# Substitutions in a nanobody against a Flavobacteriaceae HMA domain-containing protein

The target was an HMA domain-containing protein from Flavobacteriaceae.

Target sequence: MKKIILALVVACSTLTIQAQELKKDEVQVTQQKPNKNKKVEFEVNGNCDMCKKRIEKAAYSVKGVKSAIWNADHQDIHLIIDESKCSVLDVQKAIAKVGHDTAGVKATDEQYGAIHGCCQYRTQETH

Starting nanobody sequence: QVQLVESGGALVQPGGSLRLSCAASGFTLYGAANRWYRQAPGKEREWVAGIRAINDSTSYEDSVKGRFTISRDDARNTVYLQMNSLKPEDTAVYYCAAVDYSSYGLGEPEYYWGQGTQVTVSS

Here is the predicted structure of the unmutated complex.
């Protein structure tokens, strides 16, 4: 699926990446190849920029994560991953393990309860 | 075909109020992230307010906090932005957007945008 964002407003950089992927796809060892630069977005709960470092560190701890940027306003994470090394679920599990709910994996009550009280997003009402 | 259609933009005096509406068709707003953005002349588009998909919590950009309220009417499949105490710096084209994370991040999210509604705050 090509979205305006991918094809993009800043097309020059992404065209270079796409050309690189096409060159690799000329190798016909298999009918399906893992995407070494898969773009992934999903919601990750957190309440402020203090959570940003914890969430991103957890994402980067998974081998194959090339980029991880969490946005506090949207409460979503933008990843680039190497599918030959990890899955989206691997990243979601790593983030949940440090106390942050994701779209596919919820932190356990113990994991959530271990984060500092000012980061307790499950009970945060407004802003 | 998914459509988001904004309405309610107008010329209003400083201190006034407006309510923007964003009606969705071909797509259900519940379960998606629902957001308002704005773009003033000569500036980049900026996020204003949102309702999160995972838990329906709301959030606001600092400059509008306490003055703007985002809400959703699921029966009408419509998102609103109530704007109070309007200031000249709120002058912009306001866009609604929806982000569908229905694949739990396994696929790319779907982004849907309206065409915008003009809000002008001037004497």
């Amino acid at each position: 699926m090509k979205k305006i964002i991918l094809a993009l407003v800043v097309a020059c950089s992404t065209l270079t990446i796409q050309a690189q992927e096409l060159k690799k796809d000329e190798v016909q060892v298999t009918q399906q190849k893992p995407n070494k630069n898969k773009k992934v977005e999903f919601e990750v709960n957190g309440n402020c920029d203090m959570c940003k470092k914890r969430i991103e560190k957890a994402a980067y701890s998974v081998k194959g994560v090339k980029s991880a940027i969490w946005n506090a306003d949207h409460q979503d994470i933008h990843l680039i991953i190497d599918e030959s090394k990890c899955s989206v679920l691997d990243v979601q599990k790593a983030i949940a393990k440090v106390g942050h709910d994701t779209a596919g994996v919820k932190a356990t009550d113990e994991q959530y309860g271990a984060i500092h009280g000012c980061c307790q997003y499950r009970t945060q009402e407004t802003h | 075909q998914v459509q988001l259609v904004e309405s309610g933009g107008a010329l209003v005096q400083p201190g006034g109020s407006l309510r923007l509406s964003c009606a969705a068709s071909g797509f259900t707003l519940y379960g998606a992230a629902n957001r308002w953005y704005r773009q003033a002349p000569g500036k980049e588009r900026e996020w204003v307010a949102g309702i999160r998909a995972i838990n329906d919590s709301t959030s606001y950009e600092d400059s509008v906090k306490g003055r703007f309220t985002i809400s959703r009417d699921d029966a009408r499949n419509t998102v609103y932005l109530q704007m109070n105490s309007l200031k000249p710096e709120d002058t912009a084209v306001y866009y609604c957007a929806a982000v569908d994370y229905s694949s739990y991040g396994l696929g790319e999210p779907e982004y849907y945008w309206g065409q915008g509604t003009q809000v002008t705050v001037s004497s």

All structures and outcomes here came from computational prediction, not from laboratory measurement.

## 1. L106Y/Y111M

The paired CDR3 substitutions L106Y/Y111M were expected to reduce affinity relative to the starting design. Originally, L106 lay against target V88 and formed a backbone hydrogen bond to target K38, while Y111 touched and hydrogen-bonded to target E41. The variant could not be placed reliably on the target. Methionine lacks the tyrosine hydroxyl, a plausible cost beside a carboxylate, but neither substitution was tested alone.

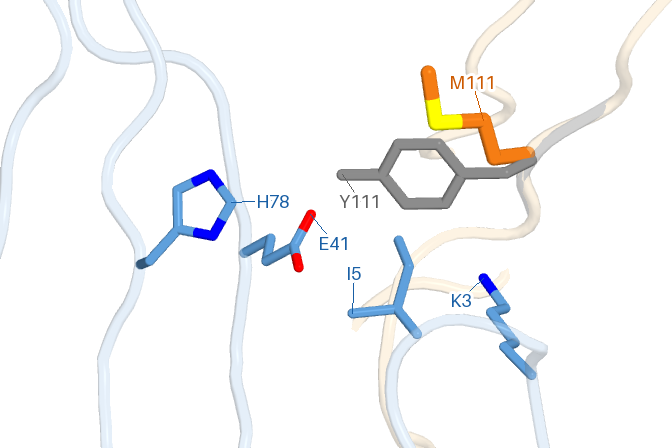
Y111M overlaid on the earlier pose near target K3, I5, E41 and H78, with the old side chain gray, the new one orange and target residues blue. Dashes in these pictures mark polar contacts in a single prediction; the text follows the consensus of the predictions, so the two can differ.

## 2. Y101R/Y111M

Combining Y101R and Y111M in CDR3 was expected to give a weaker binder than the start. Y101 had rested against target E41, F42, E43 and D76, with a hydrogen bond to D76. Although arginine might seem suited to this acidic patch, no dependable binding mode emerged. Its charge may not have compensated for the removal of two aromatic rings.

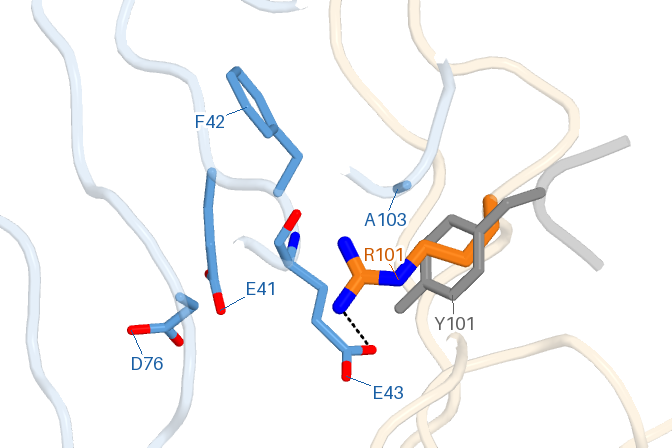
Y101R with target E41, F42, E43, D76 and A103.

## 3. L106I

L106I, in CDR3, was expected to leave affinity essentially unchanged and was not retained. Isoleucine preserved the backbone hydrogen bond to target K38 but no longer touched target V88. The binder shifted, and its Y104 lost a backbone hydrogen bond to target Q92. Both lost contacts therefore appeared dispensable.

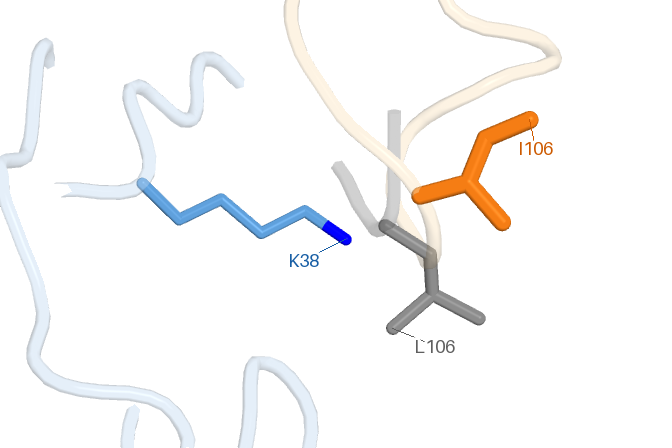
L106I beside target K38, with the old binder overlaid on the new pose.

## 4. A33R/Y101I

Lower affinity than the start was expected for A33R/Y101I, in CDR1 and CDR3. A33 had only grazed target E43, whereas Y101 had covered the target strand from E41 to E43. The modelled complex was too uncertain to assign new contacts. Crowding by arginine, loss of the broad tyrosine ring, or both could have been responsible.

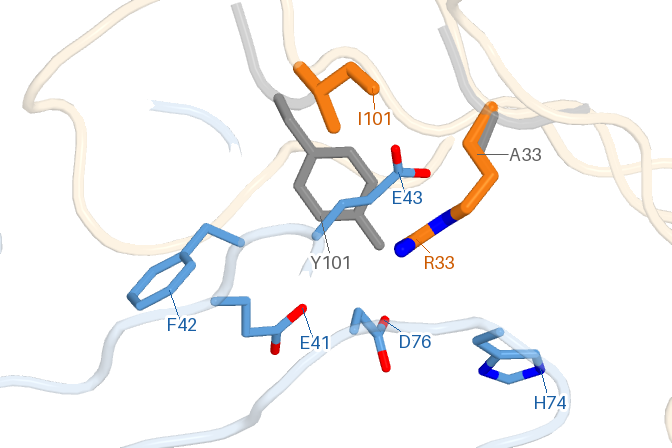
A33R/Y101I overlaid on the earlier pose, with target E41, F42, E43, H74 and D76.

## 5. S59T/P109Q

The variant S59T/P109Q, altered in CDR2 and CDR3, was expected to be a weaker binder than the start. S59 had made marginal contact with target D73, and P109 had sat against target E41. Neither replacement could be located with confidence at the interface. Removing proline may have loosened CDR3, although a cost from threonine's extra methyl group could not be excluded.

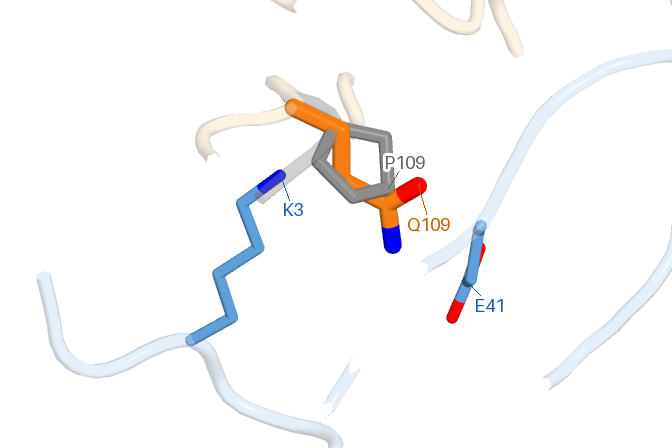
P109Q overlaid on the earlier pose, with target K3 and E41.

## 6. S57R

S57R, in CDR2, was expected to enhance affinity, and this variant became the best design so far. Serine had made no persistent contact, whereas arginine lay against target R122 and T123 and hydrogen-bonded to their backbone. Its length and multiple donor groups probably let it engage a loop beyond serine's reach.

The binder also moved, forming hydrogen bonds from R52 to the backbone of target Y121 and from N55 to target N45. Binder R35 switched its hydrogen bond with target H74 to that residue's backbone, and binder Y101 lost its bond to target D76.

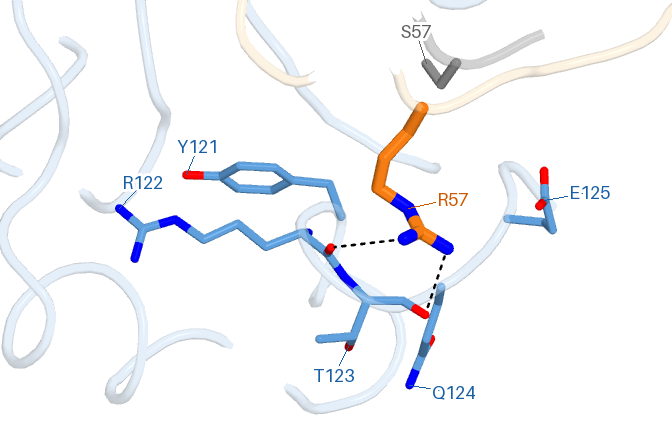
S57R with target Y121, R122, T123, Q124 and E125.

## 7. G107T/P109D

Added to the S57R design, the CDR3 pair G107T/P109D was expected to reduce affinity sharply. G107 had brushed target E41 and P109 had rested on it, but the variant had no well-defined placement. Aspartate could have repelled E41, and replacing both glycine and proline could have distorted the loop.

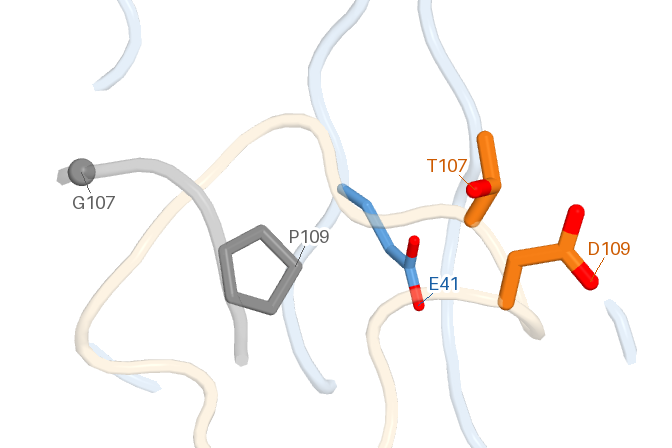
G107T/P109D overlaid on the earlier pose, beside target E41.

## 8. R57H/S59Y

A much weaker binder than the best design so far was expected from R57H/S59Y in CDR2. R57 had hydrogen-bonded to the backbone of target R122 and T123, and S59 had touched target T126. The prediction gave no trustworthy contacts for their replacements. Histidine has less reach than arginine, and tyrosine may have been too bulky at position 59, but these effects were not separated.

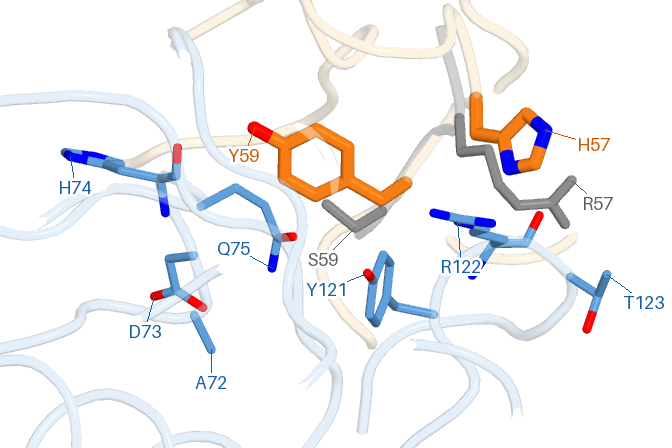
R57H/S59Y with target A72 to Q75 and Y121 to T123.

## 9. N55I/P109T

N55I/P109T, spanning CDR2 and CDR3, was expected to bind about as well as the S57R design and was not carried forward. Isoleucine gave up the hydrogen bond from N55 to target N45, while threonine maintained proline's contact with target E41. In the shifted complex, binder R52 hydrogen-bonded to target N45, and binder R57 took over its bond to the backbone of target Y121. This rearrangement may have offset the loss at position 55.

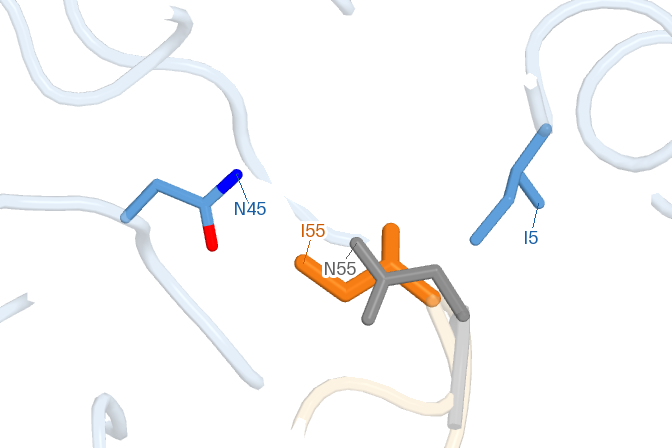
N55I near target I5 and N45, with the old binder overlaid on the new pose.

## 10. P109K

On its own, P109K in CDR3 was expected to reduce affinity greatly compared with the S57R design. Proline had lain against target E41, and lysine yielded no reliable complex despite its complementary charge. Threonine had been tolerated here, whereas variants containing glutamine or aspartate had not. Although those three carried second substitutions, the pattern suggested a preference for a compact, uncharged residue.

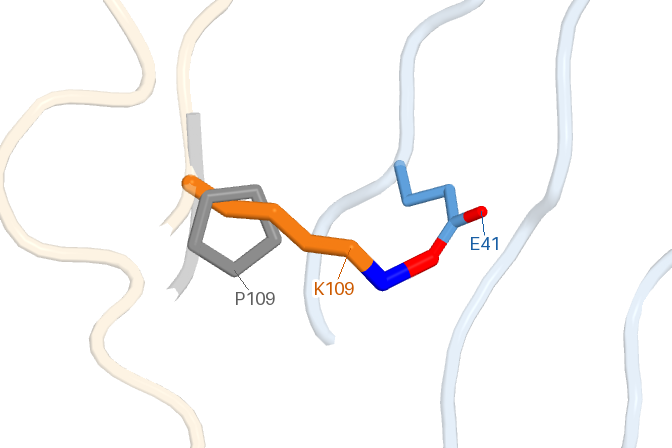
P109K beside target E41.

## 11. R57L/Y111F

With R57L/Y111F in CDR2 and CDR3, the nanobody was expected to be a weaker binder than the best design so far. Leucine still touched target R122 and T123 but lacked arginine's hydrogen bonds to their backbone. Phenylalanine lost tyrosine's hydrogen bond to target E41 and scarcely reached that residue. Elsewhere, binder T58 gained a hydrogen bond to target E125, and binder N55 lost its bond to target N45. Polar groups thus seemed to matter at one or both substituted positions.

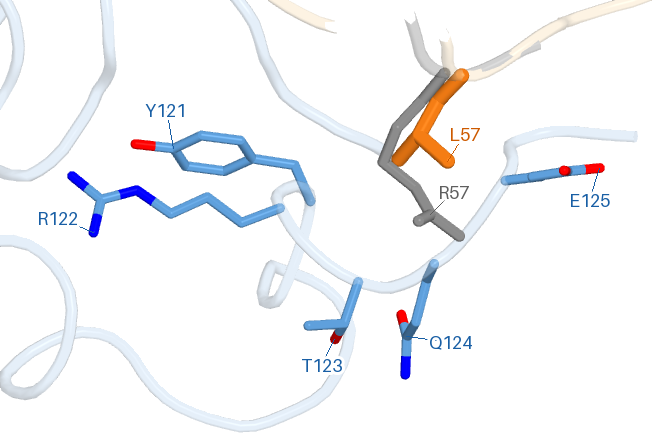
R57L with target Y121, R122, T123, Q124 and E125.

## 12. R52T/I54R

The CDR2 pair R52T/I54R was expected to enhance affinity and joined S57R in the best design so far. T52 lay against target E43 and Q75, without the hydrogen bonds that R52 had made to target Q75 and Y121. R54 kept the backbone hydrogen bond to target E43 and exchanged isoleucine's packing for hydrogen bonds to the backbone of target T102 and A103.

Nearby, binder N55 gained a hydrogen bond to target D101. Binder R57 gave up contacts with target R122 and T123 and bonded to target G46 and N47. This polar network may have suited the target's loops better, although neither substitution could be credited individually.

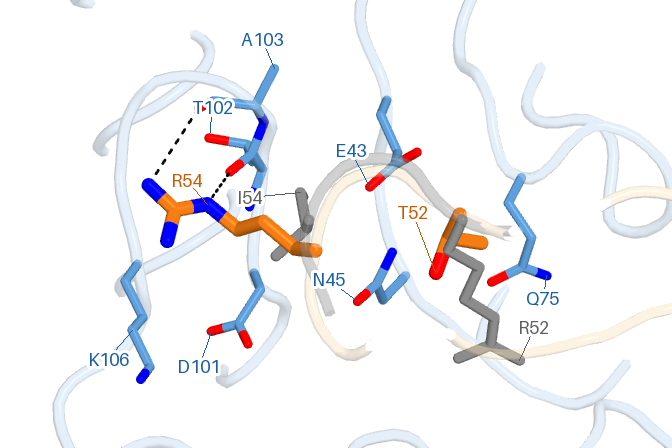
R52T/I54R with target E43, N45, Q75, D101, T102, A103 and K106.

## 13. Y30S/Y104L

Adding Y30S in CDR1 and Y104L in CDR3 was expected to produce a stronger binder, and both were carried forward. Neither tyrosine had contacted the target consistently in the preceding design. S30 likewise made no lasting contact, but L104 settled against target F42. Binder E108 also traded a salt bridge with target K38 for contact with target K39. The hydrophobic pairing of leucine and phenylalanine offered a plausible explanation, but a contribution from Y30S remained possible.

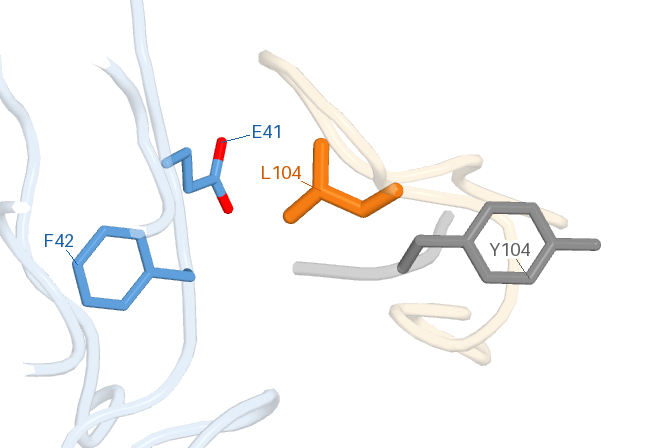
Y104L near target E41 and F42, with the old binder overlaid on the new pose.

## 14. R57N/E108Y

Relative to variant 13, R57N/E108Y in CDR2 and CDR3 was expected to reduce affinity substantially. R57 had hydrogen-bonded to target G46, N47, Q75 and Y121 while lying against target N45, Y121 and T126. In a shifted complex, the shorter asparagine bonded only to the backbone of target Y121 and Q124. Y108 rested on target E41 instead of K39 and removed a negative charge from beside E41. Any relief of repulsion was apparently outweighed, perhaps by the loss of arginine's network.

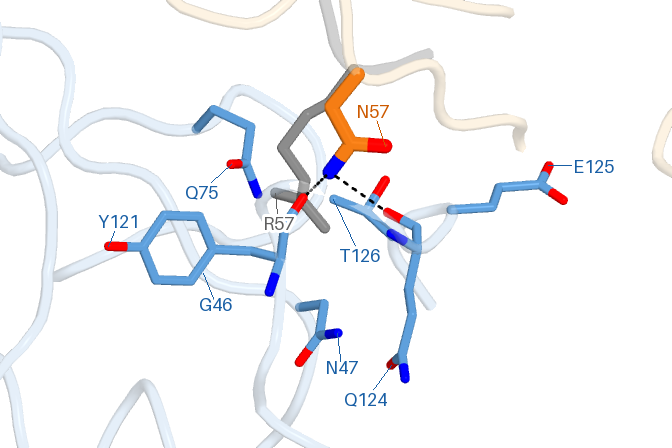
R57N with target G46, N47, Q75, Y121 and Q124 to T126.

## 15. R57Q/T58W

The CDR2 variant R57Q/T58W was expected to be a weaker binder than variant 13. Glutamine retained contact with target N45 and Y121 and the hydrogen bond to the backbone of target G46, but lost arginine's other hydrogen bonds. Tryptophan leaned on target E125, which threonine had only skimmed. Binder S59 lost contact with target T126, and binder E108 returned from target K39 to K38. The added tryptophan surface probably did not make up for the thinner network around position 57.

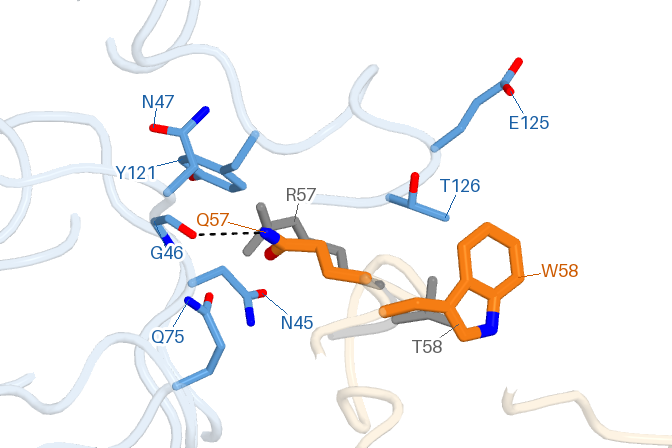
R57Q/T58W with target N45, G46, N47, Q75, Y121, E125 and T126.

## 16. N55S

A large reduction in affinity relative to variant 13 was expected for N55S in CDR2. Asparagine had hydrogen-bonded to target N45 and D101 and touched target R122, whereas serine held no stable contact. Binder T52 and R57 also lost their packing against target E43 and N45, respectively. Serine was probably too short to bridge these loops. Replacement of N55 had been tolerated in variant 9, but that was before its bond to target D101 had formed, and while binder R52 was available to engage target N45.

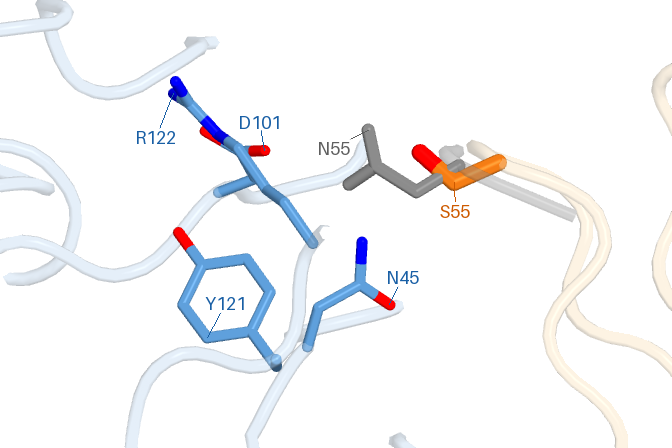
N55S with target N45, D101, Y121 and R122.

## Final design and predicted preferences of the target

Variant 13 was the best design overall. It carried Y30S/R52T/I54R/S57R/Y104L, had a confidently modelled interface and was expected to be a much stronger binder than the start.

Final nanobody sequence: QVQLVESGGALVQPGGSLRLSCAASGFTLSGAANRWYRQAPGKEREWVAGITARNDRTSYEDSVKGRFTISRDDARNTVYLQMNSLKPEDTAVYYCAAVDYSSLGLGEPEYYWGQGTQVTVSS

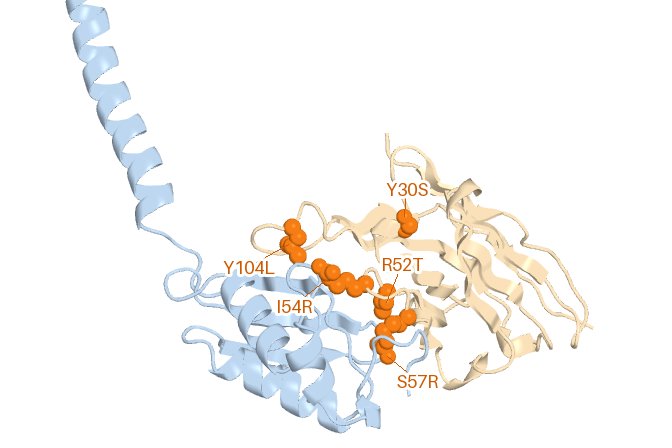
The whole final complex, with the target pale blue, the binder pale orange and side chains that differ from the start as orange spheres.

In CDR2, the predictions favored hydrogen-bonding side chains long enough to reach the target's loops. Single substitutions supported arginine at 57, which finally linked target G46, N47, Q75 and Y121, and asparagine at 55, between target N45 and D101. Binder T52 and R54 were favored as a pair. Binder R35 and W47, which contacted the target between D73 and D76, were never varied.

In CDR3, the predictions favored close packing along the target strand from E41 to E43: tyrosine at 101, leucine at 104, a compact neutral residue at 109 and a tyrosine at 111 able to hydrogen-bond to target E41. Most of this evidence came from paired substitutions. Position 106, hydrogen-bonded through its backbone, accepted leucine or isoleucine.

The predictions argued against shortening binder R57 or N55 in the final network, placing a charge at 109, or replacing Y101 or Y111. Introducing a positive CDR3 side chain near the acidic strand brought no predicted benefit in either variant that did so.